# A minibinder for an actinomycete AMP-binding enzyme domain

Our target is an AMP-binding enzyme C-terminal domain-containing protein from an Actinomycetota bacterium.

Target sequence: MAHVDTDGFVWIEGRAGDVINRGGNKIFPGDVEEVLRLSPAVRDAAVVGAPDSRLGEVPVAFFTGRSVGAGDLERLCRDNLVPYKVPVAFHHVGELPRNEAGKVVRADLVSRVSSAEG

Starting binder: SIYSKGFSPRQKRIFDRFMEEFDLSVSSIMNAPNPELTSEEEIDQFIRENYEWLDRVLDRVLRENGFSDEEVERMKRAARLAAEDIVERYRRQQ

In silico complex, binder last:
């Protein structure tokens, strides 16, 4: 009972399809997004995995709302999250892309990170 | 863990959670897929960031949960020693 339930808890939490894998360790975007929404300037947030040559993936954040400096959001994250979960970049956008079901289309955000430097 | 001897069950749950997160964070850079692309300086800086997180965030969480100054100091000292053992374990594996 306890072992199965404990393992089932962990497996359920760890199997979301949008998991970010940094250096072999899982980051659940929701954990980071909850911290970002602690800022009164942030209306909505989405965290995605961006390709990284050293680590495989790294977390990158997109947010809507009032303009707030990336350094302020980074400190908010460092004050609340273990370092491997802290986003390496924070992008202020006008809106988050959503499908007809109202879910964020993370692939669109990943595409922006991969091509935006051009 | 030998560092949590004498902790109450509530103290152990908080302690163990922080040590698990610390371990995962250090693992993320020490066991990275392309270790040859990460300098020793970058590894050391990331490890320092993890110690800073442990010191600041454990302190805040313990105080928010009503632990006394003495209890907070004891738990932070134990966590630092346990964290140093974790880091040394990963370094020996290199």
């Amino acid at each position: 009972m306890a072992h199965v339930d404990t393992d089932g808890f962990v497996w359920i939490e760890g199997r979301a399809g949008d998991v970010i894998n940094r250096g072999g360790n899982k980051i659940f975007p929701g954990d980071v997004e909850e911290v970002l929404r602690l800022s009164p300037a942030v209306r909505d947030a989405a965290v995605v995995g961006a390709p990284d040559s050293r680590l495989g993936e790294v977390p990158v954040a997109f947010f809507t709302g009032r303009s707030v400096g990336a350094g302020d959001l980074e400190r908010l994250c460092r004050d609340n999250l273990v370092p491997y979960k802290v986003p390496v970049a924070f992008h202020h956008v006008g809106e988050l892309p959503r499908n007809e079901a109202g879910k964020v289309v993370r692939a669109d955000l990943v595409s922006r990170v991969s091509s935006a430097e051009g | 863990s030998i560092y949590s001897k004498g902790f109450s069950p509530r103290q152990k749950r908080i302690f163990d959670r922080f040590m698990e997160e610390f371990d995962l964070s250090v693992s993320s850079i020490m066991n990275a897929p392309n270790p040859e692309l990460t300098s020793e300086e970058e590894i050391d800086q990331f490890i320092r960031e993890n110690y800073e997180w442990l010191d600041r965030v454990l302190d805040r969480v313990l105080r928010e949960n009503g632990f006394s100054d003495e209890e907070v100091e004891r738990m932070k000292r134990a966590a630092r020693l346990a964290a140093e053992d974790i880091v040394e374990r990963y370094r020996r594996q290199q």

Every structure and outcome we discuss comes from computation, and none from measurement.

## Salt bridges and the linking loop

We begin with E21V/E49W, which is predicted to be a strongly affinity-reducing pair of changes. In the starting design, Glu21 on the binder's first helix lies against the target's Val82 and pairs with its Lys85, while Glu49 on the second helix pairs with the target's Arg78. Neither valine nor tryptophan can form a salt bridge, and the variant has no reliable docked position. We cannot apportion the damage between them, and the starting design remains the incumbent.

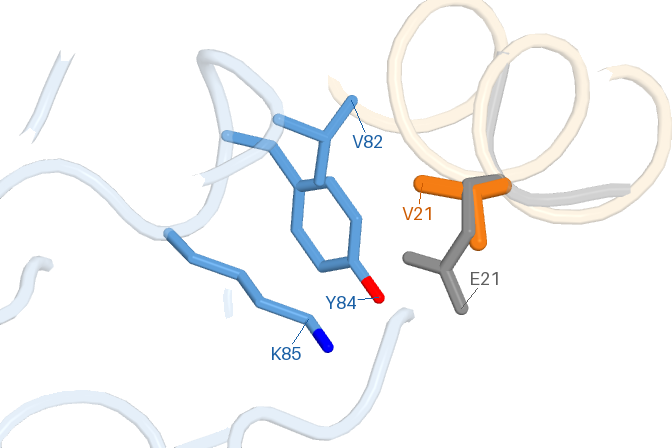
E21V near target Val82, Tyr84 and Lys85, with the variant laid onto the earlier design's pose; in the close-ups, old side chains are gray, new ones orange and target residues blue. These views use one predicted model apiece and draw its polar contacts as dashes; the text counts only contacts that most of the models share.

In step two, T38I/N50S performs far better than the incumbent in the model. Thr38, in the loop linking those helices, only grazes the target's Arg54, whereas isoleucine settles against it, plausibly using the nonpolar stem of the arginine. On the second helix, Ser50 touches the target's Pro83 more lightly than asparagine does. Elsewhere, binder Ser25 loses its hydrogen bond and packing with target Tyr84, and binder Leu37 leaves target Ser53. Neither change can claim the gain alone, and we carry both forward.

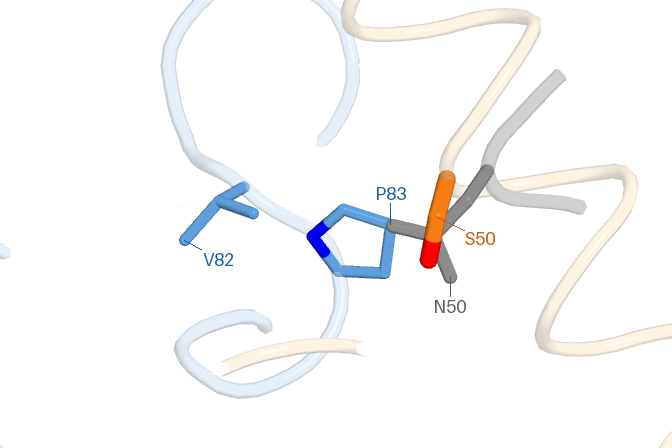
N50S beside target Val82 and Pro83.

Introducing I38P is expected to lower binding sharply. Proline, like the original threonine, makes only glancing contact with the target's Arg54, and it also constrains the loop's backbone. This suggests that the reach of isoleucine is useful here, although the backbone effect may matter too. We keep Ile38.

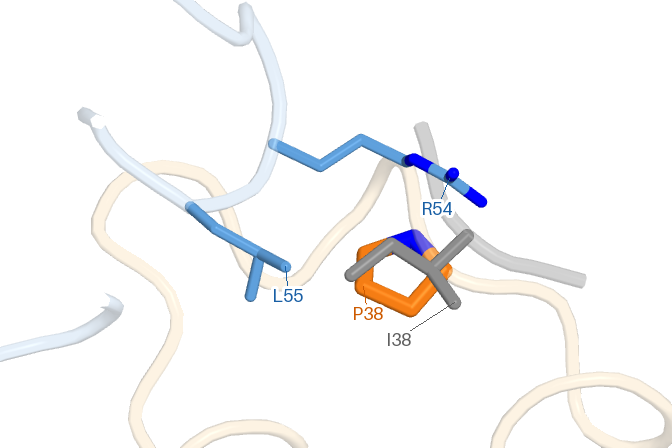
I38P with target Arg54 and Leu55.

With P33E, modelled binding appears unaffected. Pro33, in the same loop, rests on the target's Leu55, while glutamate merely brushes Arg54, Leu55 and Gly56 and forms no salt bridge. The proline's contact seems dispensable, but the incumbent stays.

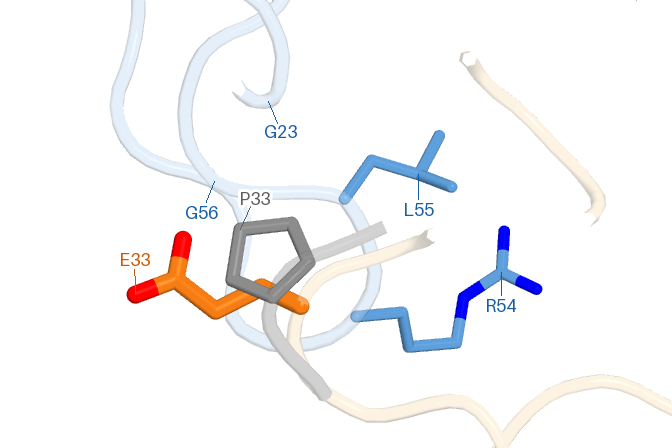
P33E among target Gly23, Arg54, Leu55 and Gly56.

## Along the two contact helices

Next comes E49Q/R56D, a pair predicted to be affinity-neutral. On the binder's second helix, Glu49 forms a salt bridge with the target's Arg78, and Arg56 bonds to that residue's backbone while pairing with the target's Asp79. Gln49 only skims Arg78 and Pro83, and Asp56 finds no lasting partner. Perhaps these charge pairs gain little over contact with water. We adopt neither change.

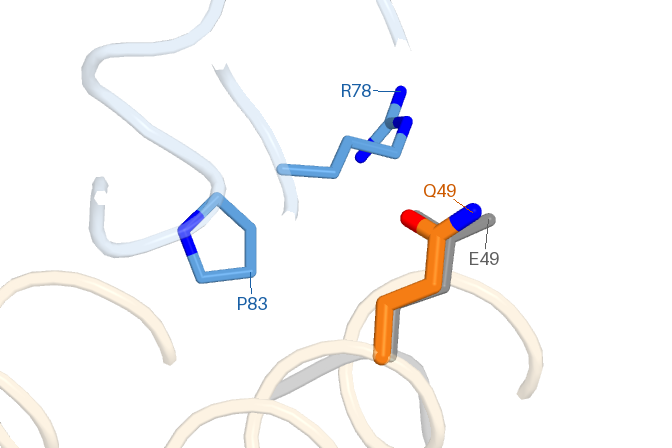
E49Q near target Arg78 and Pro83.

E42P fares far worse than the incumbent in the prediction. Glu42, early in the second helix, forms a salt bridge with the target's Arg54, and with proline there the model cannot place the binder dependably. Proline removes both the charge and a backbone hydrogen-bond donor, so a lost bridge, a distorted helix or both could be responsible. Glu42 stays.

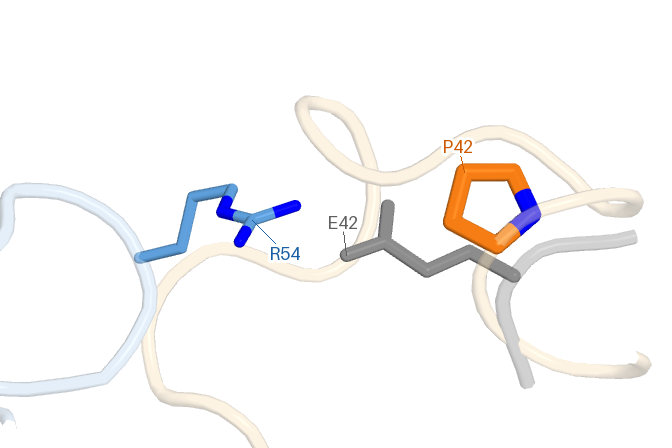
E42P beside target Arg54.

Introducing S25M/N34D is expected to lower binding severely. Ser25, on the first helix, sits lightly by the target's Val82, Pro83 and Tyr84. Asn34, in the loop, hydrogen-bonds to the backbone of target Ser53, and its own backbone bonds to that of target Arg54. The variant has no trustworthy pose. Methionine may crowd its site, and aspartate lacks asparagine's side-chain donor, but we cannot separate these effects. Both changes are dropped.

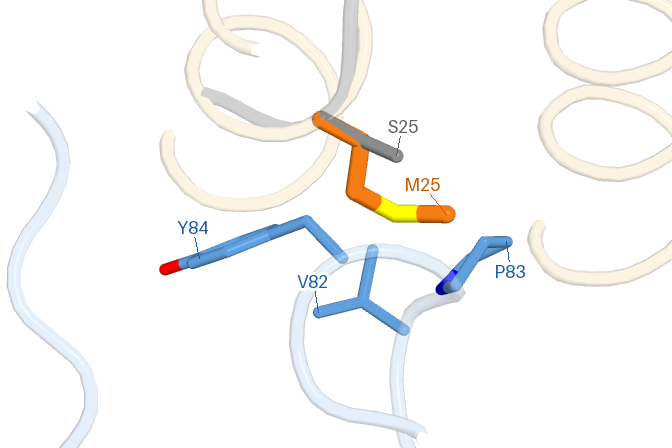
S25M near target Val82, Pro83 and Tyr84, with the variant laid onto the earlier design's pose.

In the presence of R13Y/W53Q, predicted binding appears greatly diminished. Arg13, on the first helix, hydrogen-bonds to the target's Thr6 and pairs with its Asp7. Trp53, on the second, covers the target's nonpolar Leu81, Val82 and Pro83. Giving up both a positive charge and a broad aromatic face leaves no convincing complex. Either loss could matter, and the incumbent stands.

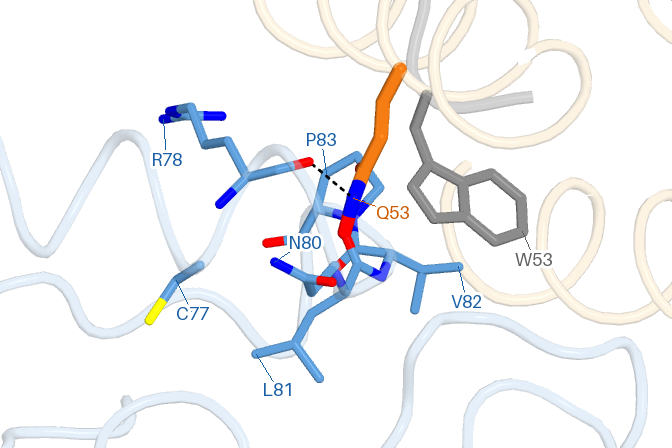
W53Q with target Cys77, Arg78, Asn80, Leu81, Val82 and Pro83.

## The first helix near the target's Asn25

Our ninth step, N31F, is computed to be an affinity-neutral change. Asn31, at the end of the first helix, has no persistent partner, and phenylalanine just grazes the target's Gly23. A hydrophobic ring presumably needs more surface to bury than it finds here, so we keep asparagine.

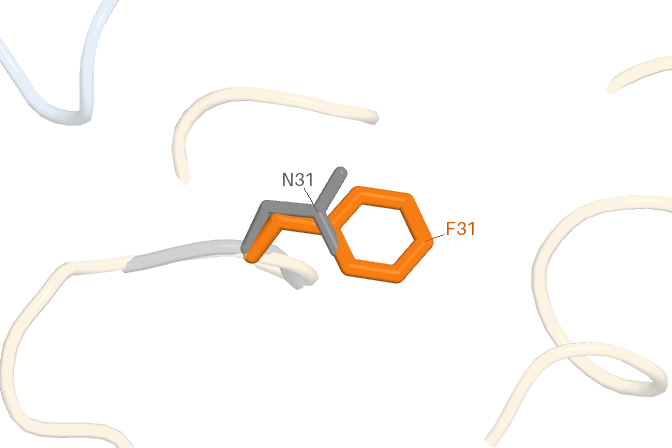
N31F, with no target residue close enough to be drawn.

L24A performs better than the incumbent in the model. Leu24, on the first helix, lies against the target's Asn25 and Tyr84, with a backbone hydrogen bond to Asn25. Alanine loses that bond but still meets both residues, and the binder's neighboring Ser25 regains its packing on Tyr84. The smaller side chain may let the helix seat more comfortably, though the contacts do not settle the matter. L24A joins T38I/N50S in the incumbent.

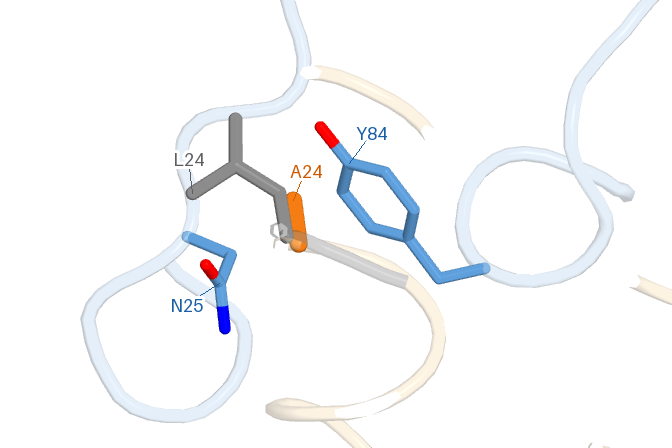
L24A against target Asn25 and Tyr84.

## Around the edges of the interface

Introducing E84D is expected to leave binding intact. This position is on the binder's third helix, where neither acid holds a contact with the target. Binder Ser25 and Ser28 lose their packing on target Tyr84 and Arg22, respectively, at no evident cost. We retain the incumbent.

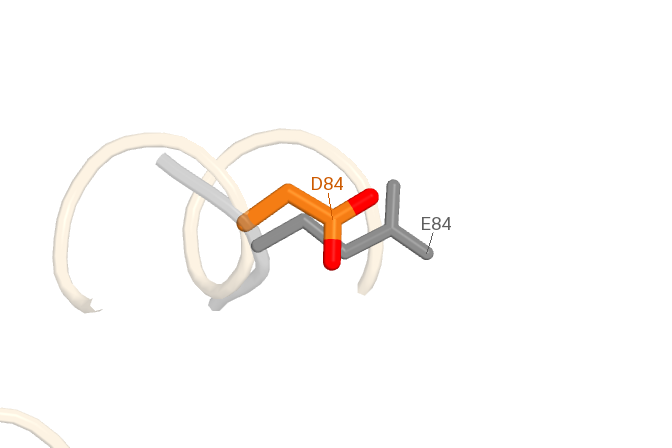
E84D, with no target residue near enough to show.

With E40Q, computed binding again appears unaffected. Neither glutamate nor glutamine at this early position in the second helix engages the target steadily, which probably explains why removing the charge makes so little difference. The change is not kept.

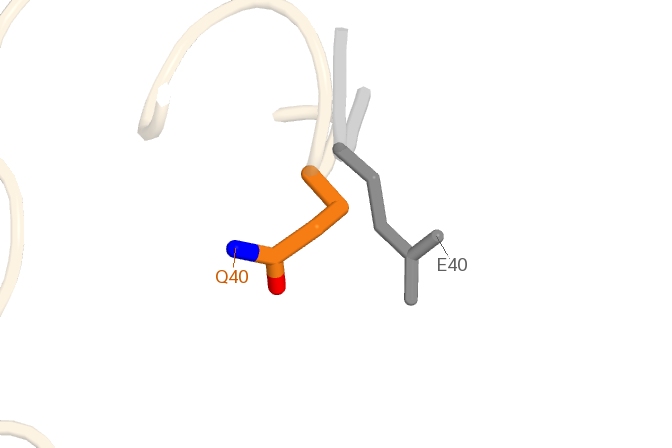
E40Q, with no target residue within drawing range.

L37Q is predicted to be affinity-neutral. In the loop, leucine and glutamine both lie against the target's Arg54, and the binder's Asn34 gains packing on that arginine too. Glutamine's methylene groups can apparently stand in for leucine, so this contact tolerates a polar tip. Leu37 stays.

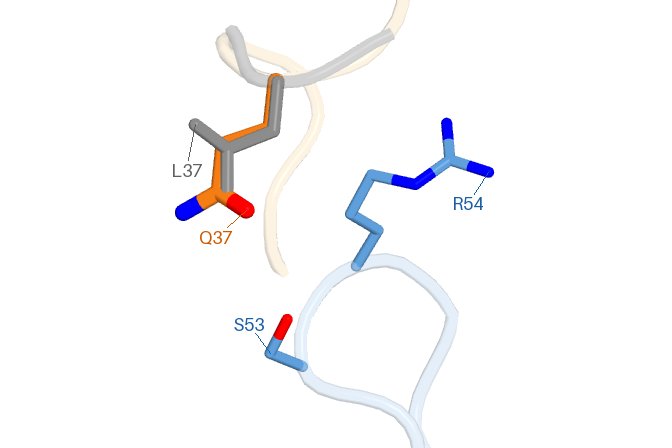
L37Q beside target Ser53 and Arg54.

E49L performs on par with the incumbent in the prediction. The second helix gives up its salt bridge to the target's Arg78, and leucine leans on the target's Pro83 instead. Together with the glutamine in step five, this tells us that position 49 can do without its charge. It also casts suspicion on E21V in step one, although tryptophan's bulk at 49 remains a possible cause. We keep Glu49.

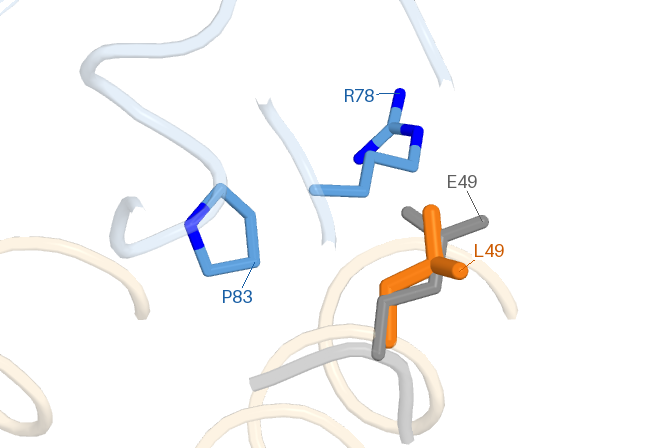
E49L with target Arg78 and Pro83.

Introducing N31L/L37Q is expected to leave binding much as it is. Leu31, like the asparagine it replaces, has no stable partner, and Gln37 again preserves the contact with the target's Arg54. Neither hydrophobic residue tried at 31 finds much to hold, and the incumbent is unchanged.

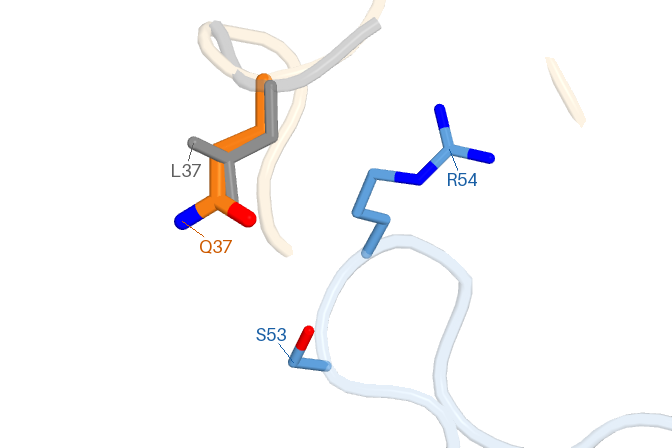
L37Q near target Ser53 and Arg54.

## The surfaces around the target's Tyr84 and Leu55

With S25G/S27D, modelled binding appears much diminished. On the first helix, Ser25 rests against the target's Tyr84, which glycine scarcely reaches. Asp27, meanwhile, turns serine's faint contact with the target's Asn25 into packing and a hydrogen bond. So an added hydrogen bond is no guarantee of improvement. Glycine may loosen the helix, or aspartate may pay to shed its water, but the pair does not tell us which. We discard both.

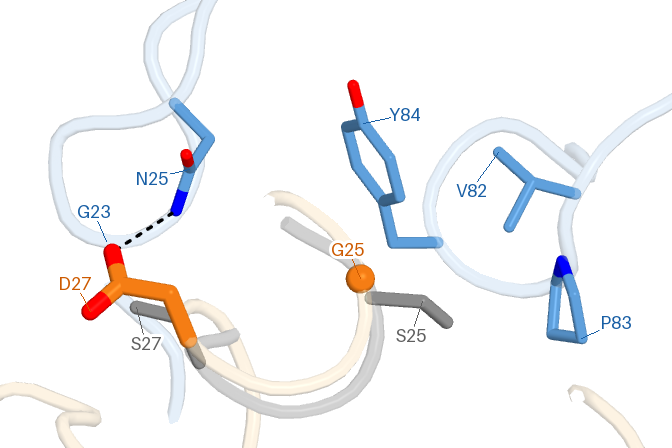
S25G/S27D with target Gly23, Asn25, Val82, Pro83 and Tyr84.

I29L is predicted to be an affinity-reducing change. Ile29, late in the first helix, hardly meets the target's Leu55, while leucine makes fuller contact with it. Binder Ser28 loses its packing on target Arg22, but that also happens in neutral steps, so the contacts do not explain the decline. Ile29 stays.

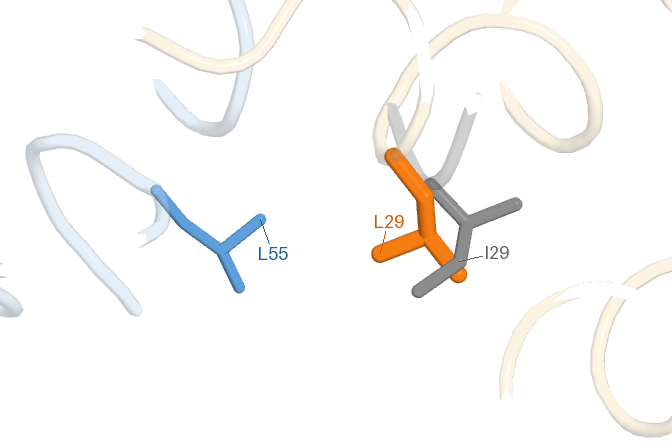
I29L beside target Leu55.

F46V performs worse than the incumbent in the model. From the second helix, Phe46 spans the target's Arg22, Pro83 and Tyr84, and valine holds none of them steadily. Binder Glu49 picks up contact with Pro83, but the first helix loses packing through Ser25 and Ser28, along with Arg13's bridge to target Asp7. The ring probably fills a space that valine is too short to occupy, and we retain it.

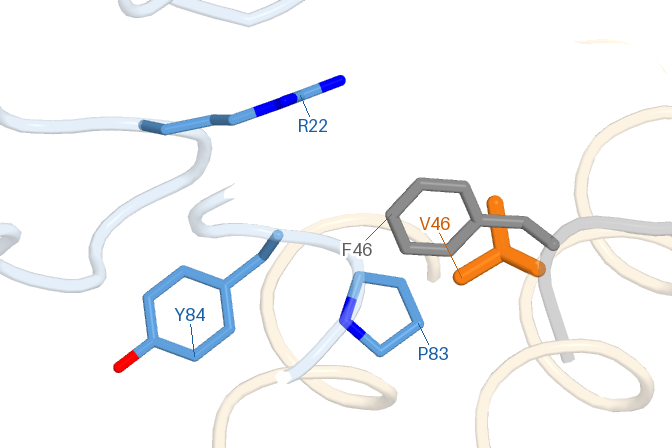
F46V facing target Arg22, Pro83 and Tyr84.

## The target's acidic loop

Introducing R13K is expected to leave binding intact. On the first helix, arginine bonds to the target's Thr6 and Asp7, whereas lysine forms a salt bridge with the target's Asp5. This acidic stretch seems to accept either positive side chain. Lysine keeps the charge that tyrosine removes in step eight, so we still cannot blame that result on W53Q alone. The incumbent keeps Arg13.

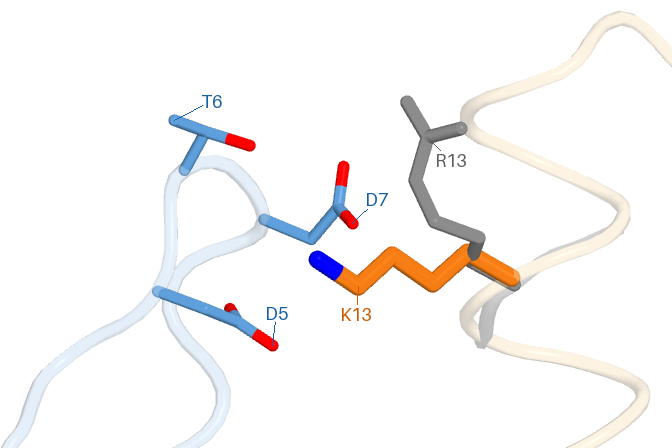
R13K with target Asp5, Thr6 and Asp7.

## What this target wants from a binder

The best design overall carries L24A/T38I/N50S. Its modelled interface is confident, and it is predicted to bind far better than the starting design.

Final binder: SIYSKGFSPRQKRIFDRFMEEFDASVSSIMNAPNPELISEEEIDQFIRESYEWLDRVLDRVLRENGFSDEEVERMKRAARLAAEDIVERYRRQQ

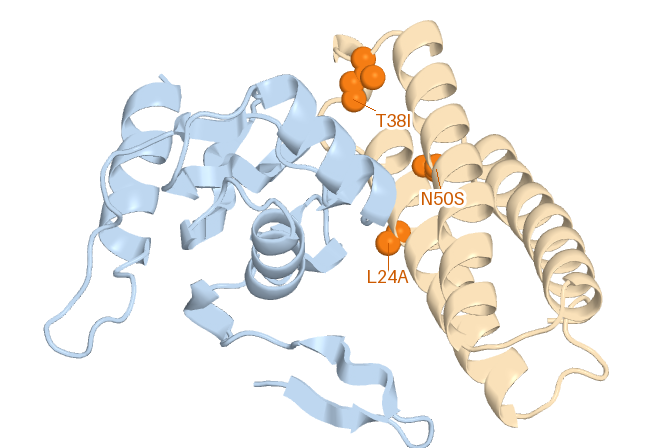
The whole final complex, with the target in pale blue, the binder in pale orange and side chains that differ from the start as orange spheres.

The predictions favor broad, nonpolar coverage of the target's stretch from Leu81 to Tyr84. The binder's Phe46 supplies a ring whose value is tested directly, and Trp53 covers the adjoining surface, although it is only changed as part of a pair. Beside the target's Asn25 and Tyr84, they favor alanine over leucine at binder position 24. The binder's Ser25 and Ser50 are sensible small residues to retain, again on evidence from paired changes.

Around the target's Arg54, the predictions favor the binder's Ile38 for packing and Glu42 as a charge partner, with Asn34 bonding to the target's backbone nearby. It is also prudent to keep the binder's Glu21 opposite target Lys85, and arginine or lysine at 13 opposite the acidic loop.

Binder positions 31, 33, 37, 40, 49, 56 and 84 tolerate at least some changes without a predicted gain. The changes to avoid are proline at 38 or 42, valine at 46 and leucine at 29, with caution toward methionine or glycine at 25. Above all, an extra contact does not always improve predicted binding, and a smaller side chain sometimes does.